Client: A tyrosine sits in a loop of the binding site on my target, an SDR family mycofactocin-dependent oxidoreductase from Actinomycetes.

The target is: MSSLENKVALITGGARGQGRSHAVALARQGVDVVLVDAPAPVASVSYALGTESDLSDTVKLVEEQGRTALAVQGDVRKPADLRRAVTRAVQEFGHVDILLANAGITSYRQLSEMDDQQWQDMIDINLTGVANSIRAVLPHMLDRSYGRIVVTSSQAARRGMPNLAHYCAAKWGLIGLVKTVALEVAPSLGITCNAVLPGGVDTPMMRHDEVYQIFAPELAAPTVEDLEERLRRFNPMPTAWIEPSDISHGVLYLVSDEARYVSGATLDIAAAFNAS

The starting 94-residue minibinder is: SGTADEFVEYFQKRVDAFLATSSGEEAKKAFLEKLHDNVLEVFMGMLQALSDTGEGGGFSDDEIERALSFLFEMSKATDAGDLDLVMEVLKKYS

Modelled complex:
């Protein structure tokens, strides 16, 4: 694939998790990054102490790849925060080539019992926040006739999941948003908009004895190998989970020059779980 | 309320519906087999959402560990085919 060197990526939700993996993967390819992350109002106190540390850690990891990371605190629910992040990125690097709209939250409740705030927070961050991020970068990308927009949707955009009605609604809604943006920017010829739909990604949470017991309750002392065997049975491809870097490889393709005609597409990276 | 409370409520409703409408050993066995599948579905949804948003997803480690403990005990009770144990687990986490 052609070089991504000297491209600039704006990444929401880059302080940890998949967003961190993407930032590092892009930096290895010569990309400078702008990391936008902010806590919710309650989490803003936690982020003021611990989340700045998470964001600083991602900055260090990018710098270890020989690239520059600019950390910008911003709440995706606030369009002005995202416009400021784009302004800072253009001031520092001269342009923004890539948007990875990756920020998100989760919560759990049956819809019949879900209160208005729990519903609204999910929609505001996981759906509206993505729209705000796209709206912030589009004027710049249109003016340059170049852009790569990749949205993190989910396997939850392919089927319902109990207790996740708001989550699924937002993740499904991203598919419509991506397809519509792709059509609206198509005349520019240099701008694409796509979604990745990750399956179950390996996290430290998976490494607990309690998790092993959920899938092998008949065993007195199940191991991680027992868990892996059981989870392998849920995926048509025989793997318990996928790695954050597996998602990042898909992102690297979608932001490449070789993906110039891939727009309005959805890329499932989920071990064929939703193919049936 | 925490994540565990939401899962407890979900399973309590299913058990209540079964008790209100069904009886007999064959019906109980079929119900518990399906309930075991539902425990795994709830857990897979939890893992999917957490993996999409990173560890925690806006919840404390204690809330997540309580939810895992509940799902573990439910998985064990449903796999054993033991409705009394299922009801004990629901009561414990209520």
């Amino acid at each position: 694939m052609s070089s991504l060197e000297n491209k600039v990526a704006l990444i929401t939700g880059g302080a940890r998790g998949q967003g961190r993996s993407h930032a590092v993967a892009l930096a290895r390819q010569g990309v400078d990054v702008v990391l936008v992350d902010a806590p919710a109002p309650v989490a803003s106190v936690s982020y003021a102490l611990g989340t700045e540390s998470d964001l600083s850690d991602t900055v260090k990891l990018v710098e270890e790849q020989g690239r520059t990371a600019l950390a910008v605190q911003g709440d995706v629910r606030k369009p002005a925060d995202l416009r400021r992040a784009v302004t800072r990125a253009v001031q520092e690097f001269g342009h923004v080539d890539i948007l990875l709209a990756n920020a998100g939250i989760t919560s759990y409740r049956q819809l019949s019992e879900m209160d208005d705030q729990q519903w609204q927070d999910m929609i505001d961050i996981n759906l509206t926040g993505v729209a705000n991020s796209i709206r912030a970068v589009l004027p710049h990308m249109l003016d340059r006739s170049y852009g790569r927009i990749v949205v993190t949707s989910s396997q939850a955009a392919r089927r319902g999941m109990p207790n996740l009605a708001h989550y699924c609604a937002a993740k499904w809604g991203l598919i419509g948003l991506v397809k519509t943006v792709a059509l609206e920017v198509a005349p520019s010829l240099g701008i694409t908009c796509n979604a990745v739909l990750p399956g179950g990604v390996d996290t430290p949470m998976m490494r607990h004895d309690e998790v092993y017991q959920i899938f092998a309750p008949e065993l007195a002392a199940p191991t991680v190998e027992d868990l892996e065997e059981r989870l392998r049975r849920f995926n048509p491809m025989p793997t318990a989970w996928i790695e954050p870097s597996d998602i990042s490889h898909g992102v690297l393709y979608l932001v490449s020059d070789e993906a110039r005609y891939v727009s309005g597409a959805t890329l499932d990276i989920a071990a064929a779980f939703n193919a049936s | 309320s925490g994540t565990a409370d939401e899962f407890v409520e979900y399973f309590q409703k299913r058990v209540d519906a079964f008790l209100a409408t069904s009886s007999g050993e064959e019906a109980k066995k079929a119900f518990l087999e399906k309930l075991h599948d539902n425990v795994l579905e709830v857990f897979m949804g939890m893992l999917q959402a957490l993996s999409d948003t990173g560890e925690g997803g806006g919840f404390s480690d204690d809330e997540i560990e309580r939810a895992l403990s509940f799902l573990f005990e439910m998985s064990k009770a449903t796999d054993a085919g033991d409705l009394d144990l299922v009801m004990e687990v629901l009561k414990k986490y209520s």

Consultant: That is target Y108. Every structure and outcome here is computed, with nothing measured. Each step swaps binder residues in the template, meaning the best design so far.

Client: Take D52→A in helix 2, whose starting contacts are uncertain. True or false: it changes binding very little.

Consultant: False; predicted binding deteriorates. Neither version is placed reliably on the target, so contacts cannot say why.

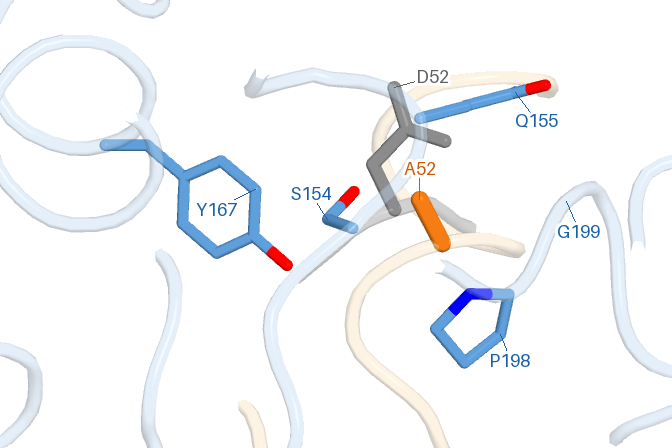
D52→A near target S154 and Y167, with the old binder overlaid on the new pose, the old side chain gray, the new orange and target residues blue. The close-ups each come from a single predicted structure, whose polar contacts are dashed; only those that persist from model to model count as bonds in the text.

Client: Does L50→Y + D52→I, in the same helix, tend to improve or spoil binding?

Consultant: It tends to spoil it, by prediction. The placement stays uncertain, and the swaps cannot be judged separately. The start remains the template.

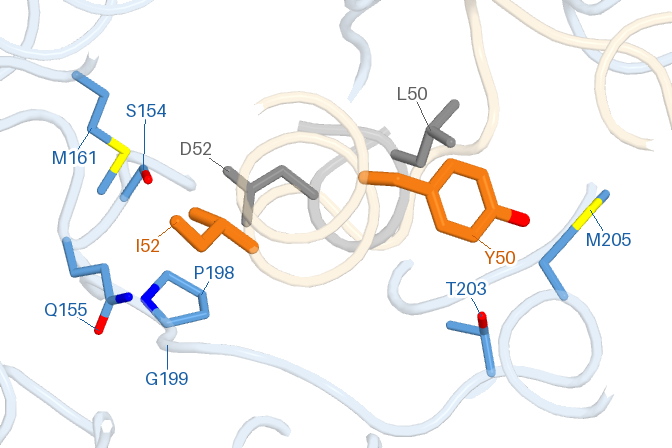
L50→Y + D52→I near target S154, Q155 and M205.

Client: Would F72→A in helix 3, again with unknown starting contacts, bind less well?

Consultant: No, it is predicted to bind far better, and becomes the template. The binder now has a credible pose, with A72 against target E210 and Q213. Phenylalanine was probably too bulky beside that target helix.

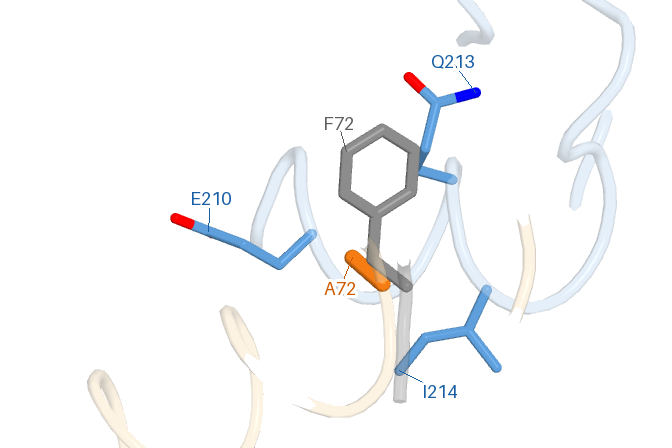
F72→A beside target E210, Q213 and I214.

Client: M46 in helix 2 rests against target Y108 and makes a backbone hydrogen bond with it. What is expected of M46→Y?

Consultant: Probably diminished binding. Tyrosine keeps those contacts and reaches target M205, while contacts shift in binder helix 1. Nothing there clearly explains the decline.

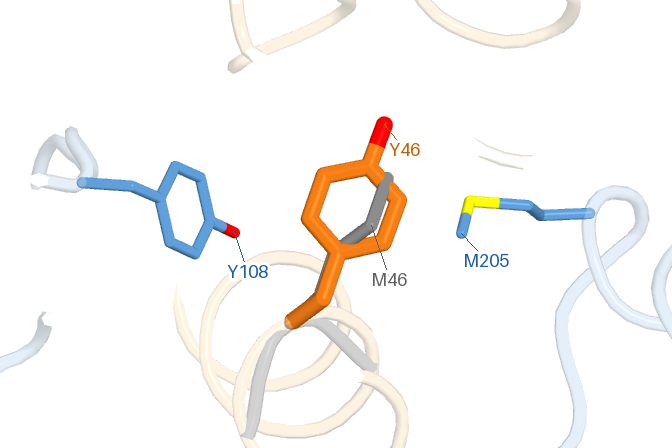
M46→Y with target Y108 and M205.

Client: K13 in helix 1 forms a salt bridge with target E113, and F43 in helix 2 touches target M205, V211, I214 and F215. Evaluate K13→S + F43→R.

Consultant: Predicted affinity decreases sharply, and no dependable pose remains. Placing a charge in a hydrophobic patch is a plausible cause, but losing the salt bridge may contribute.

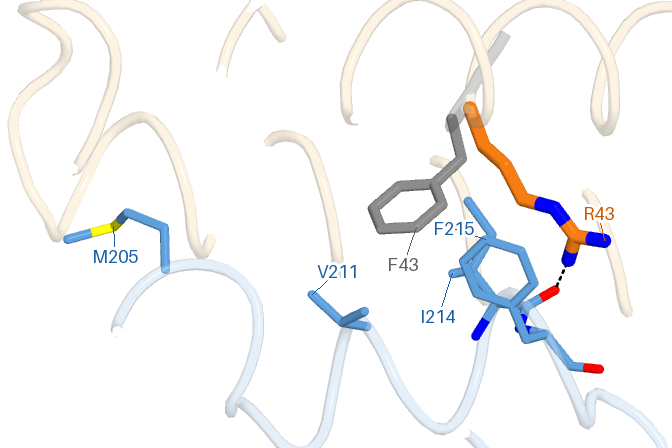
F43→R near target M205, V211, I214 and F215.

Client: D79 in helix 3 touches target P217, near the similarly negative E218. Imagine the template with only D79→E. How would affinity compare?

Consultant: Computed affinity is roughly unchanged, so D79 stays. Glutamate keeps both the contact and, presumably, the repulsion.

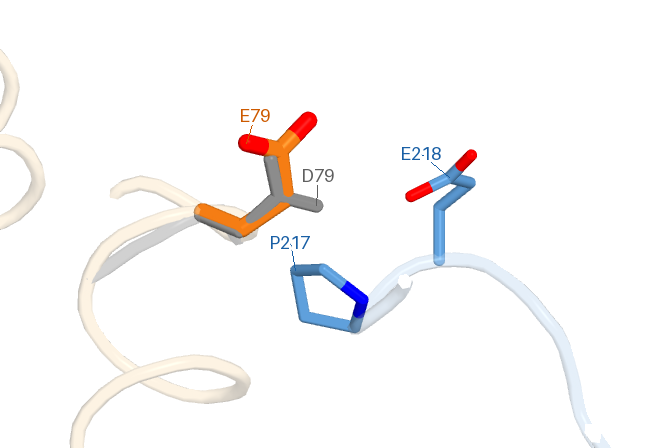
D79→E beside target P217 and E218.

Client: Q48 in helix 2 lies against target M161 and hydrogen-bonds to target Q155 and the backbone of P198 and G199. True or false: Q48→M changes binding very little.

Consultant: False; modelled binding deteriorates greatly. Methionine occupies the same spot and reaches target F273, but loses those hydrogen bonds. This polar pocket apparently needs the amide.

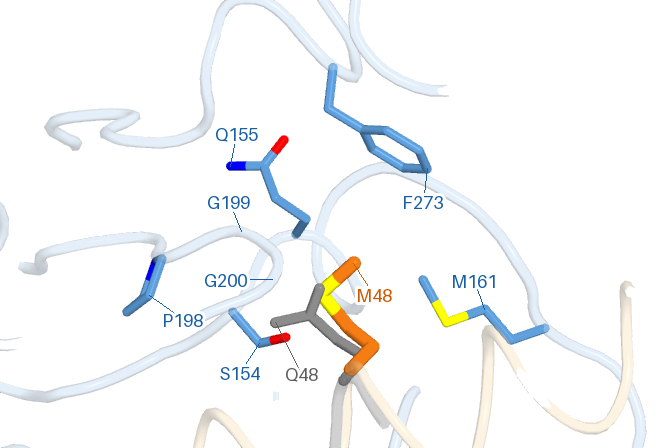
Q48→M among target Q155, M161, P198, G199 and F273.

Client: F43 still covers the target's hydrophobic patch, while loop residue F59 meets target T106, S107 and Y108. Does F43→A + F59→V improve or spoil binding?

Consultant: It improves predicted binding greatly, giving a new template. Of those target contacts, A43 keeps only I214 and V59 only T106. However, binder L47 now reaches target F215, and binder S51 hydrogen-bonds to the target's V201 backbone. Less bulk may let helix 2 settle better, though neither swap earns the credit alone.

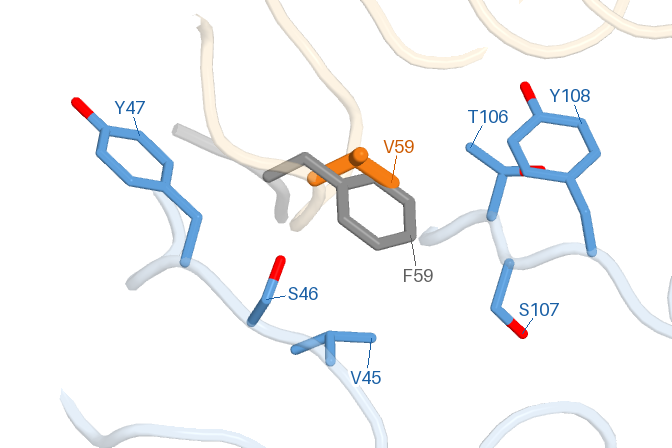
F59→V beside target T106, S107 and Y108.

Client: A72 now touches just target E210. Would A72→I bind less well?

Consultant: Yes, less well in the prediction, despite added contact with target Q213 and I214. Alanine outranks both isoleucine and phenylalanine, suggesting that room is limited.

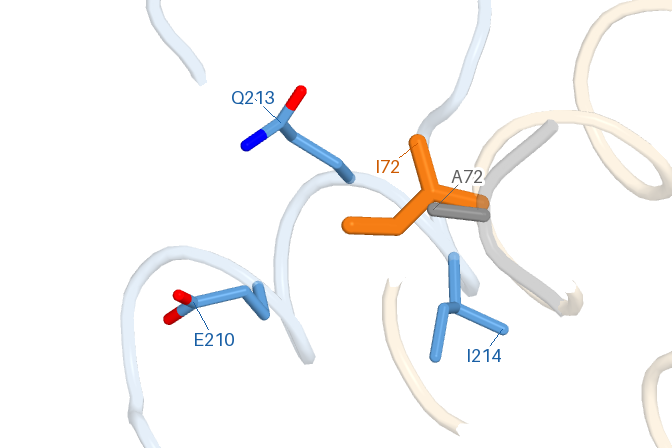
A72→I against target E210, Q213 and I214.

Client: Loop residue E55 touches target R16. What is the expected outcome of E55→D?

Consultant: Probably unchanged binding, so E55 stays. Aspartate forms a salt bridge with R16, but nearby backbone hydrogen bonds are both gained and lost, perhaps leaving no net benefit.

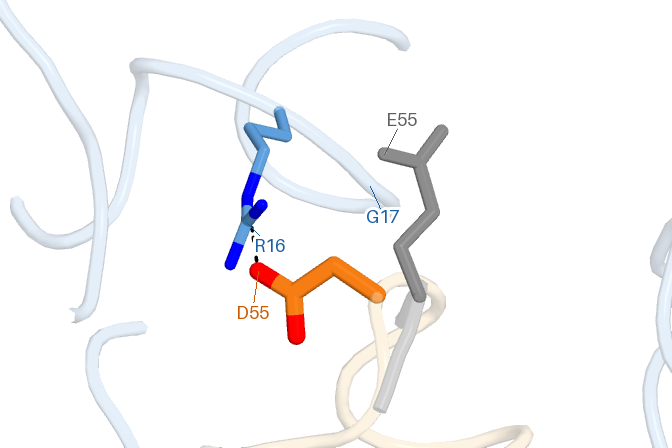
E55→D beside target R16 and G17.

Client: Y10 in helix 1 leans on target Q110 and P162. Evaluate Y10→F.

Consultant: There is no discernible effect on computed affinity, and Y10 stays. Phenylalanine keeps both contacts, so the hydroxyl seems dispensable.

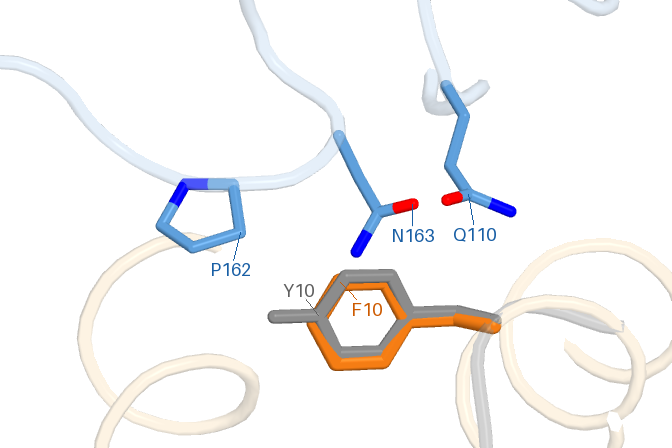
Y10→F with target Q110, P162 and N163.

Client: Loop residue S60 makes a backbone hydrogen bond with target S46. With S60→M alone, how would affinity compare?

Consultant: It is predicted to be comparable, leaving the template as it is. Methionine exchanges that bond for contact with target M205 and H208, apparently an even trade.

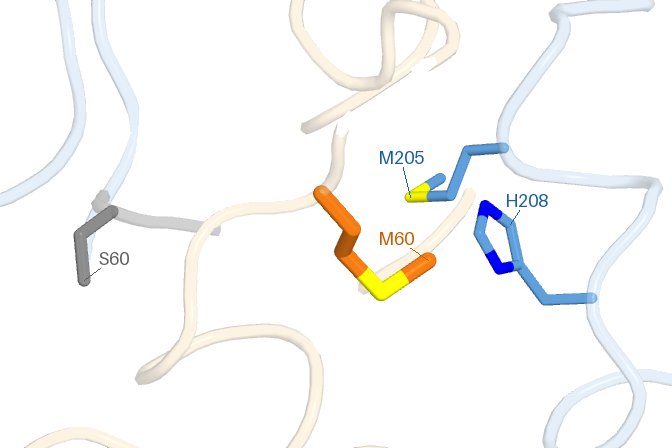
S60→M near target M205 and H208, with the old binder overlaid on the new pose.

Client: E9 in helix 1 touches target E113, another negative residue. True or false: E9→S changes binding very little.

Consultant: True, as modelled, so E9 stays. Serine removes the charge conflict and hydrogen-bonds to target Q110, but neither seems to matter much.

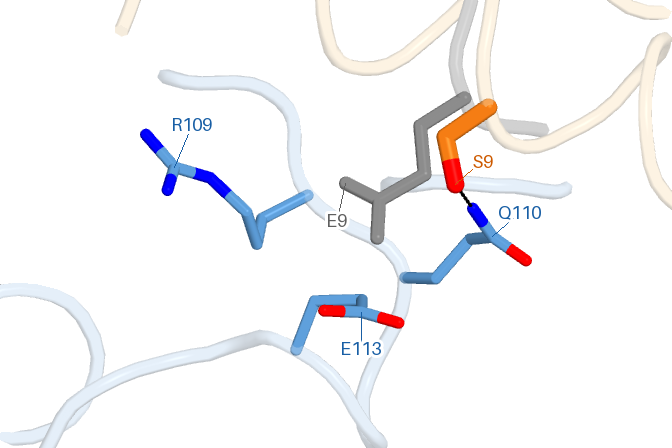
E9→S near target R109, Q110 and E113.

Client: Loop residue G56 only grazes target T106. Does G56→N tend to improve or spoil binding?

Consultant: It seems to do neither in the prediction, and is not kept. Asparagine reaches target Y47, perhaps offset by losses such as binder S51's bond to target V201.

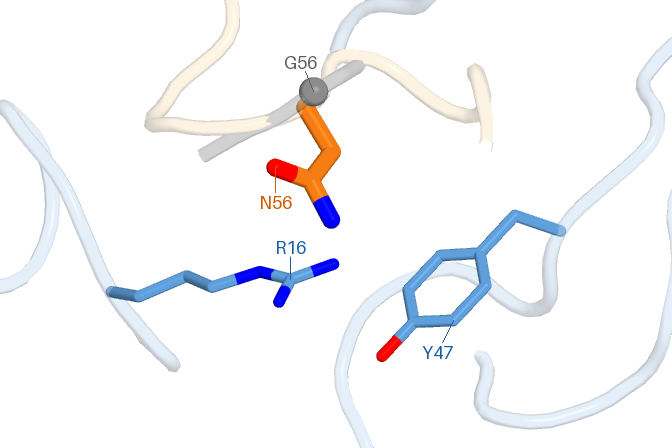
G56→N near target R16 and Y47.

Client: E6 in helix 1 forms a salt bridge with target R109. Would E6→A bind less well?

Consultant: No, it is expected to bind better, and joins the template. Alanine still touches R109, while binder E9 takes over the salt bridge and binder K13 regains contact with target E113. The two glutamates may have been competing for one arginine.

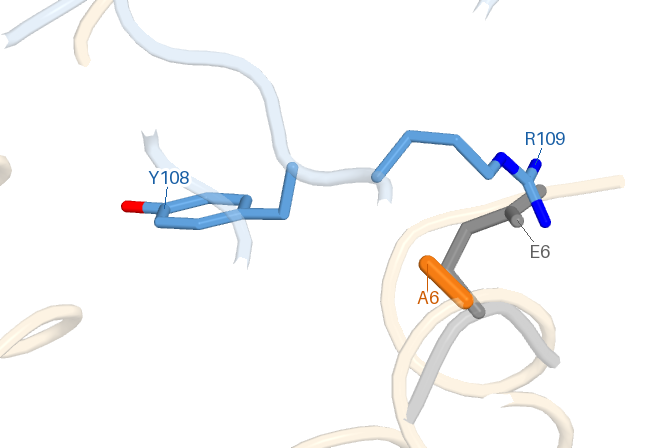
E6→A beside target Y108 and R109.

Client: Which design ranks highest overall?

Consultant: The one carrying E6→A + F43→A + F59→V + F72→A. It has a confidently modelled interface and is predicted to bind far better than the start.

Its sequence is: SGTADAFVEYFQKRVDAFLATSSGEEAKKAFLEKLHDNVLEVAMGMLQALSDTGEGGGVSDDEIERALSFLAEMSKATDAGDLDLVMEVLKKYS

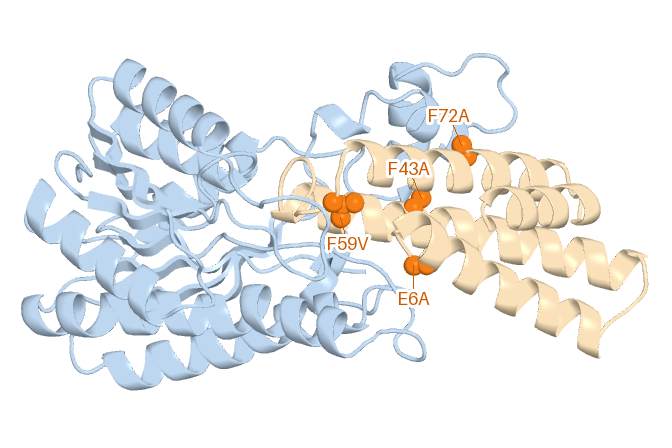
The whole final complex, with the target pale blue, the binder pale orange and side chains that differ from the start as orange spheres.

Client: What does this target want from a binder?

Consultant: The predictions favor polar anchors on helix 2. Binder Q48 hydrogen-bonds to target Q155 and the backbone from P198 to G200. Binder D52 bonds to target S154 and Y167, which may explain why both variants lacking it fare worse.

Around these anchors, hydrophobic binder residues L40, M44, L47 and L71 cover the target patch formed by M205, I214 and F215, while binder F7 and M46 rest on target Y108. Binder G57 and G58 pair with the backbone of target loops.

The predictions also favor small side chains: alanine at binder positions 6 and 72, and A43 with V59 as a pair. Positions 9, 10, 55, 56, 60 and 79 tolerate the swaps tried. Avoid bulk at 72, tyrosine at 46, probably a charge at 43, and nonpolar replacements for Q48 or D52.